# Mutating a nanobody against a Blautia immunoglobulin-like domain

The starting design is a nanobody that lays all three binding loops (CDRs) across strands and loops of its target, an immunoglobulin-like domain-containing protein from Blautia sp. All structures and binding effects here are computed, not measured.

Target: MDLQRKSKHFLPNFPPEFVLNEENWGIILTAENITSTTLTLVCTQSGGEPTGELETGSWFILEKWTQEVGWEEVQYIKEKNDLQWTMETYSIPVEDTVKWEINWTNIYEKLSSGKYRIGKEIMDFRKAGNYDTAIYYAEFGKE

Starting nanobody: EVQLVESGGGLVQAGGSLRLSCVASGITYRTLTMAWYRQPPGNERDWVATIFFGRIDYADSVKGRFTVSRDNAKNTLYLQMNSLEPEDTATYYCWDHYNKIWGQGTLVTVSS

Numbering is sequential along each chain, not by antibody convention. The nanobody's Thr33, Thr50 and His97 hydrogen-bond to target Glu121, Tyr131 and Thr133, respectively. Its Leu32, Phe53 and Tyr98 gather around target Trp59. Each mutant is compared with its parent, the best design so far, and only improvements are carried forward.

## p.Tyr29Asn

Q: Tyr29 in CDR1 only grazes target Glu73 and Tyr76. What does a smaller asparagine do?

A: Predicted binding is essentially unchanged. The mutant's placement is uncertain, but the ring seems to contribute little in this parent.

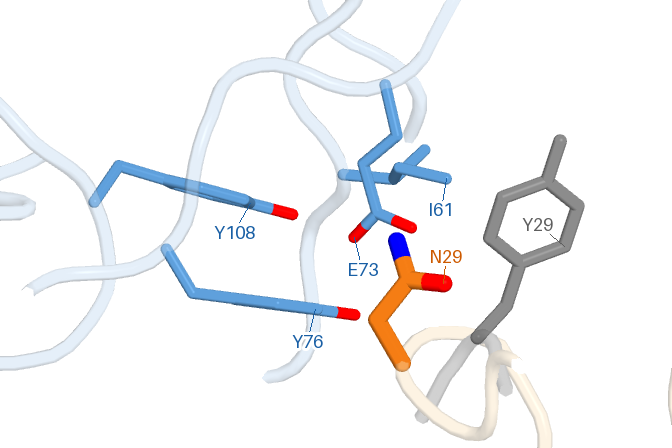
p.Tyr29Asn overlaid on the parent's pose near target Glu73 and Tyr76, with the old side chain gray, the new orange and target residues blue. Throughout, dashed lines are the polar contacts of just the one model drawn; the text goes by what most predictions agree on, which may be fewer bonds.

## p.Thr33Ile

Q: Thr33 in CDR1 hydrogen-bonds to target Glu121. Can isoleucine stand in?

A: Predicted affinity falls, and no reliable pose emerges. Isoleucine is branched like threonine but lacks the hydroxyl that probably suits this carboxylate.

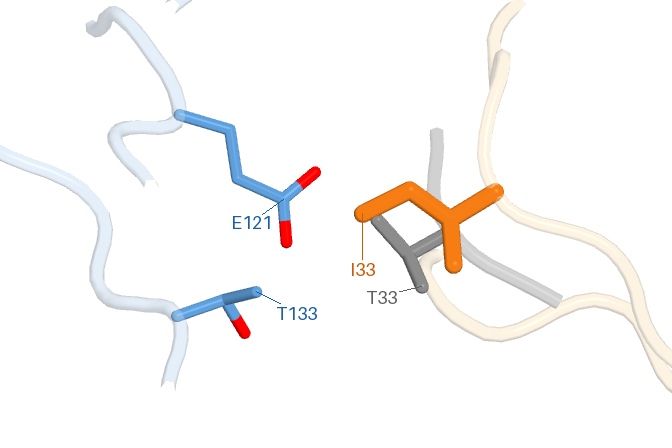
p.Thr33Ile beside target Glu121 and Thr133.

## p.Thr50Ile/p.Tyr98Trp

Q: Thr50 in CDR2 hydrogen-bonds to target Tyr131, while Tyr98 in CDR3 rests on target Trp59, Ile61 and Ile135. What if both become larger and more hydrophobic?

A: The mutant is predicted to bind worse and cannot be placed with confidence. A lost hydrogen bond, an oversized ring or both could be responsible.

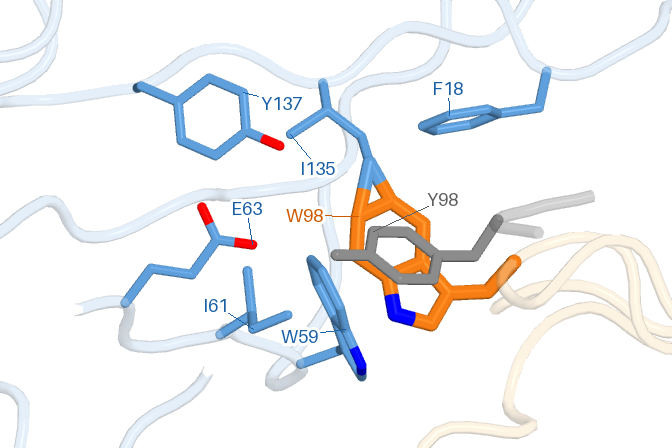
p.Tyr98Trp among target Trp59, Ile61 and Ile135.

## p.Phe52Leu

Q: Phe52 in CDR2 lies against target Met123. How does leucine compare?

A: Predicted binding is reduced, with the new contacts unresolved. Methionine often associates with aromatic faces, so hydrophobicity alone may not suffice.

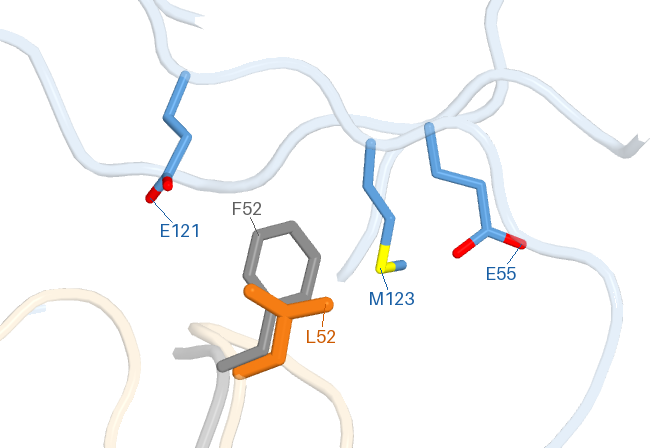
p.Phe52Leu near target Glu55 and Met123.

## p.Arg30Ile/p.Asp57Leu

Q: Arg30 in CDR1 hydrogen-bonds to target Tyr108, and Asp57 in CDR2 touches target Ala128. What happens when both charges give way to hydrocarbon?

A: The result is a predicted loss. Without a dependable structure, neither mutation can be singled out as the cause.

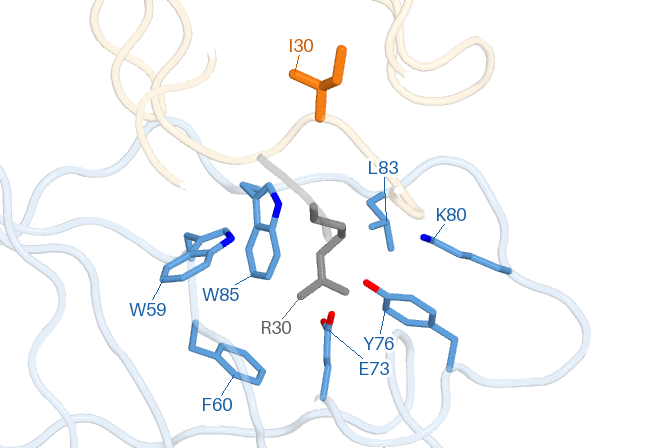
p.Arg30Ile overlaid on the parent's pose near target Trp59, Tyr76 and Trp85.

## p.Arg30Tyr/p.Phe53Ile

Q: Arg30 bonds to target Tyr108, and Phe53 in CDR2 covers target Thr56, Gly57 and Trp59. How do tyrosine and isoleucine fare there?

A: Predicted affinity stays about level. The nanobody shifts, with Tyr30 brushing target Ile61 and Glu63 and Ile53 still meeting target Gly57 and Trp59. That remaining packing may be enough, or the mutations may offset each other.

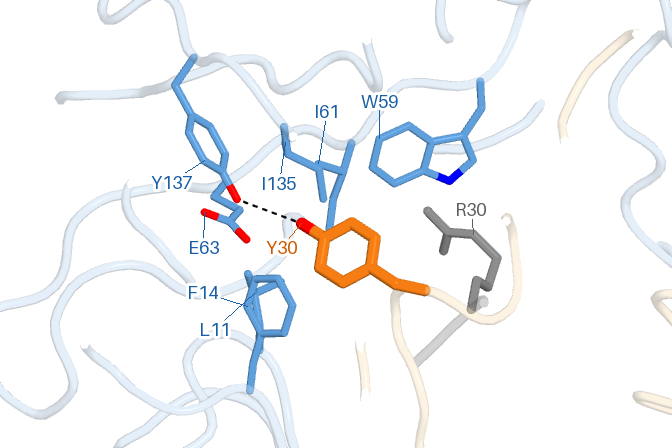
p.Arg30Tyr near target Ile61 and Glu63, with the parent overlaid on the mutant's pose.

## p.Phe52Glu

Q: What if glutamate replaces the Phe52 ring that lies on target Met123?

A: Predicted affinity falls, and the binding arrangement is unclear. As with leucine, the aromatic face is gone, and a negative charge probably sits poorly near target Met123 and Glu55.

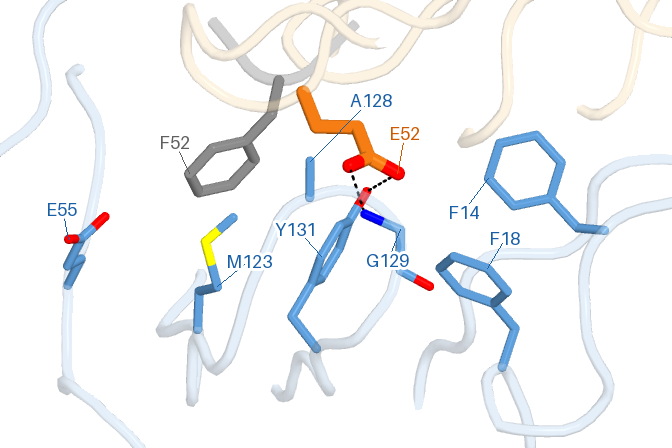
p.Phe52Glu with target Glu55, Met123 and Tyr131.

## p.His97Gln

Q: His97 in CDR3 touches and hydrogen-bonds to target Thr133. What does glutamine change?

A: Predicted binding is greatly improved, and this mutant becomes the parent. Gln97 keeps both interactions while the pose shifts, bringing Thr31 against target Trp85 and the Thr33 backbone into a hydrogen bond with target Glu121. The flexible amide may let the other loops settle more closely.

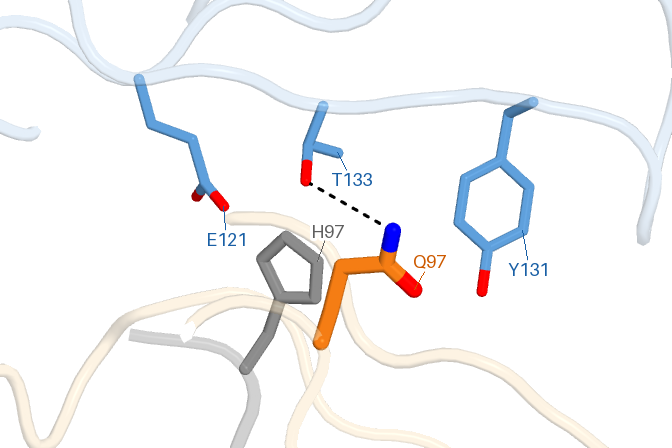
p.His97Gln beside target Glu121, Tyr131 and Thr133.

## p.Tyr29Arg/p.Phe52Trp

Q: Tyr29 now rests on target Trp59 and Ile61, and Phe52 on target Glu55, Thr89 and Met123. What do arginine and tryptophan do?

A: Together they bring a predicted loss. In a shifted pose, Arg29 misses target Trp59, Trp52 misses target Thr89, and the Thr33 backbone bond disappears. Poorer packing at either mutated site could explain it.

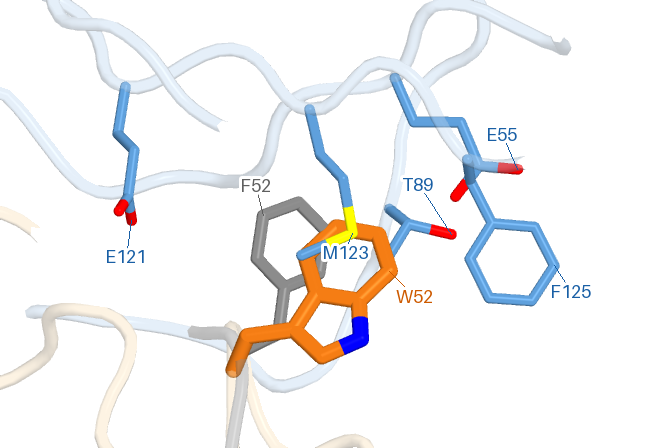
p.Phe52Trp among target Glu55, Thr89 and Met123.

## p.Thr31Leu/p.Thr33Lys

Q: Thr31 in CDR1 hydrogen-bonds to target Trp59 and Trp85, while Thr33 holds target Glu121 through side chain and backbone. How do leucine and lysine compare?

A: Predicted affinity falls sharply, leaving no trustworthy pose. Lysine may be too long despite its complementary charge, although the pair does not isolate it.

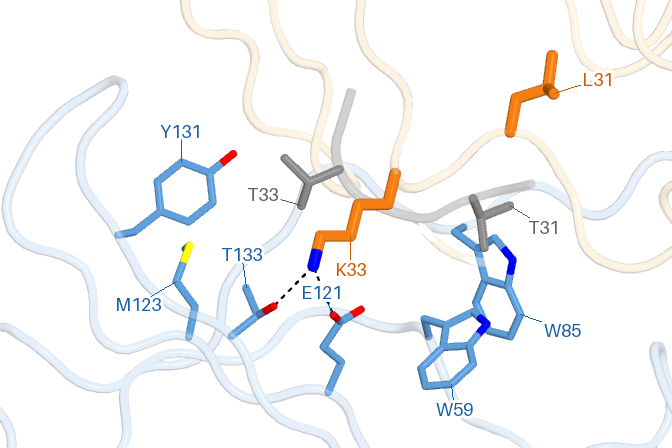
p.Thr31Leu/p.Thr33Lys near target Trp59, Trp85 and Glu121.

## p.Thr50Met

Q: Thr50 both touches and hydrogen-bonds to target Tyr131. What does methionine do there?

A: The predicted loss is large. Met50 contacts target Met123 and Tyr131 without the hydrogen bond. The nanobody moves, gaining contact with target Met87 but losing some with target Glu121. A short hydroxyl-bearing side chain probably fits better than hydrophobic bulk.

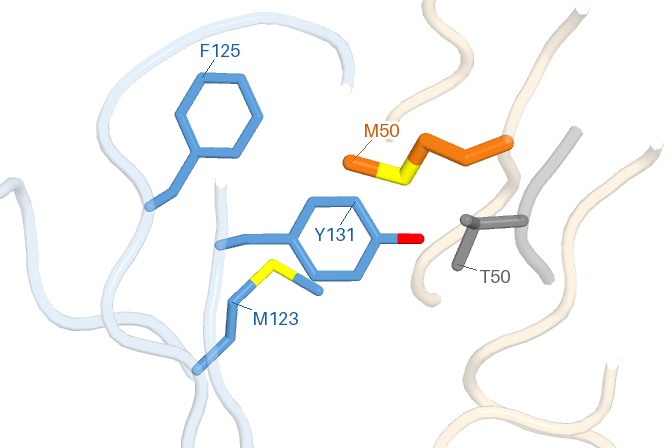
p.Thr50Met beside target Met123, Phe125 and Tyr131.

## p.Thr50Ala/p.Asn99Arg

Q: Thr50 bonds to target Tyr131, whereas Asn99 in CDR3 has no steady partner. What follows from alanine and arginine?

A: This mutant is predicted to bind far worse, and its contacts cannot be assigned. Arg99 may contribute, but alanine, like isoleucine and methionine, removes the hydroxyl at position 50, suggesting a shared cause.

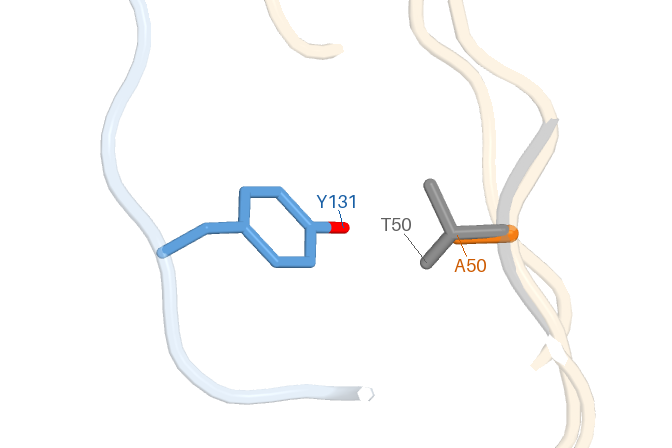
p.Thr50Ala overlaid on the parent's pose beside target Tyr131.

## p.Arg30Gly/p.Phe53Tyr

Q: Arg30 has no lasting target contact in this parent, and Phe53 meets target Thr56, Gly57, Trp59 and Glu121. What if one loses its side chain and the other gains a hydroxyl?

A: Predicted affinity rises greatly, and both mutations join the parent. In an adjusted pose, Tyr53 hydrogen-bonds to the backbone of target Trp59 and trades target Glu121 for Met87 and Thr89, while the Thr33 backbone bond is lost. The new hydroxyl plausibly helps, but Gly30, though it has no steady partner, could also help by freeing CDR1.

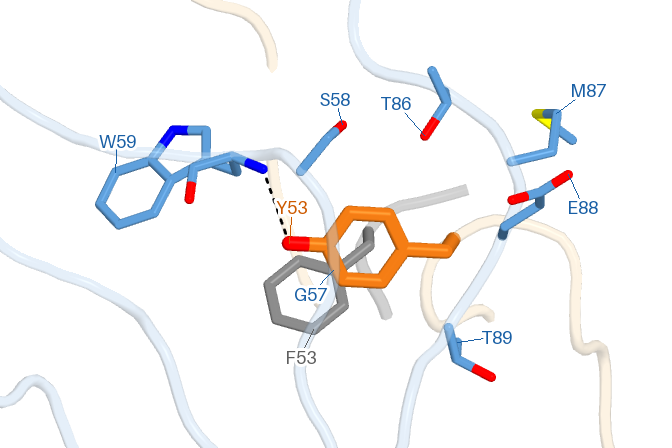
p.Phe53Tyr among target Gly57, Trp59, Met87 and Thr89.

## p.Tyr29Trp/p.Tyr98Ser

Q: Tyr29 now lies on target Tyr76 and Leu83, its backbone bonding to target Tyr76 and Trp85. Tyr98 covers target Trp59 and Ile135. What do tryptophan and serine change?

A: Predicted binding is roughly unchanged, so the parent stays. The pose rearranges, putting Trp29 on target Trp59, Ile61 and Ile135 while Ser98 hydrogen-bonds to target Glu121. One ring apparently takes over the hydrophobic patch that the other vacates.

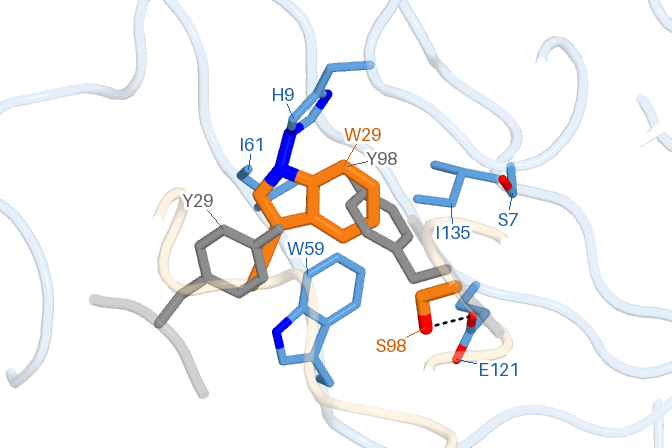
p.Tyr29Trp/p.Tyr98Ser near target Trp59, Glu121 and Ile135, with the parent overlaid on the mutant's pose.

## p.Thr33Arg

Q: Thr33 still hydrogen-bonds to target Glu121. How does positively charged arginine fare opposite that acid?

A: Predicted binding is severely reduced, and no convincing pose is found. Together with isoleucine and lysine, this suggests that the site needs a small hydrogen-bond donor more than an opposite charge.

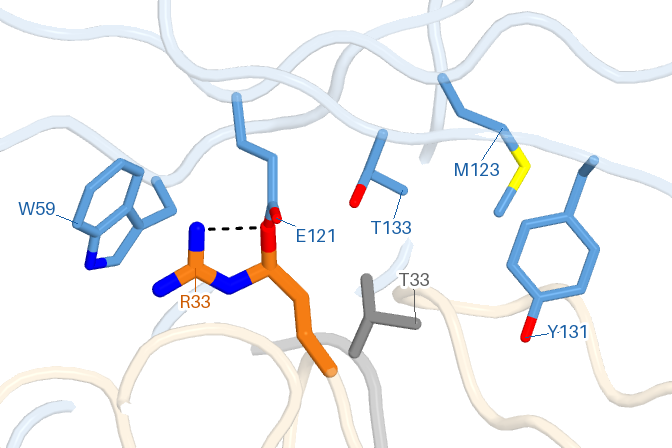
p.Thr33Arg near target Trp59, Glu121 and Met123.

## p.Thr31Leu

Q: Thr31 has no consistent target contact in this parent. What does leucine do on its own?

A: It gives a predicted gain and is kept. Leu31 only skims target Trp85, but nearby Thr28 gains hydrogen bonds to target Glu73 and Tyr76, so the benefit may come indirectly through loop shape. This also points toward Lys33 in the earlier pair, although that parent differed.

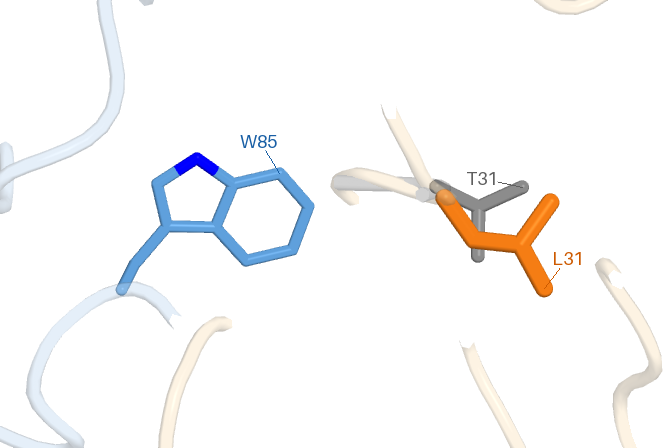
p.Thr31Leu beside target Trp85.

## p.Arg30Gly/p.Thr31Leu/p.Phe53Tyr/p.His97Gln

The best design overall carries these four mutations. It is predicted to bind far better than the start, with a confidently modelled interface.

Final nanobody: EVQLVESGGGLVQAGGSLRLSCVASGITYGLLTMAWYRQPPGNERDWVATIFYGRIDYADSVKGRFTVSRDNAKNTLYLQMNSLEPEDTATYYCWDQYNKIWGQGTLVTVSS

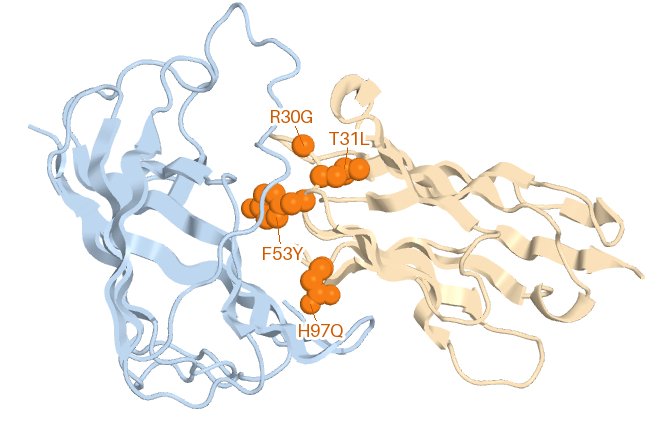
The whole final complex, with the target pale blue, the nanobody pale orange and side chains that differ from the start as orange spheres.

The predictions favor neutral hydrogen-bonding side chains against the target's strands: Thr33 for target Glu121, Thr50 for target Tyr131 and Gln97 for target Thr133. Around these they favor aromatic rings, with Phe52 on target Met123, Tyr53 against the loops bearing target Trp59 and Met87, and Tyr98 or a substitute ring over target Trp59 and Ile135. In the final model, Arg55 also keeps its salt bridge to target Glu55, and Thr28 and Tyr29 hold target Tyr76. Gly30 and Leu31 make little direct contact and may instead shape CDR1.

The predictions argue against larger side chains at nanobody position 33, even positively charged ones, against removing the hydroxyl at position 50, and against trading the ring at position 52 for an aliphatic or acidic group.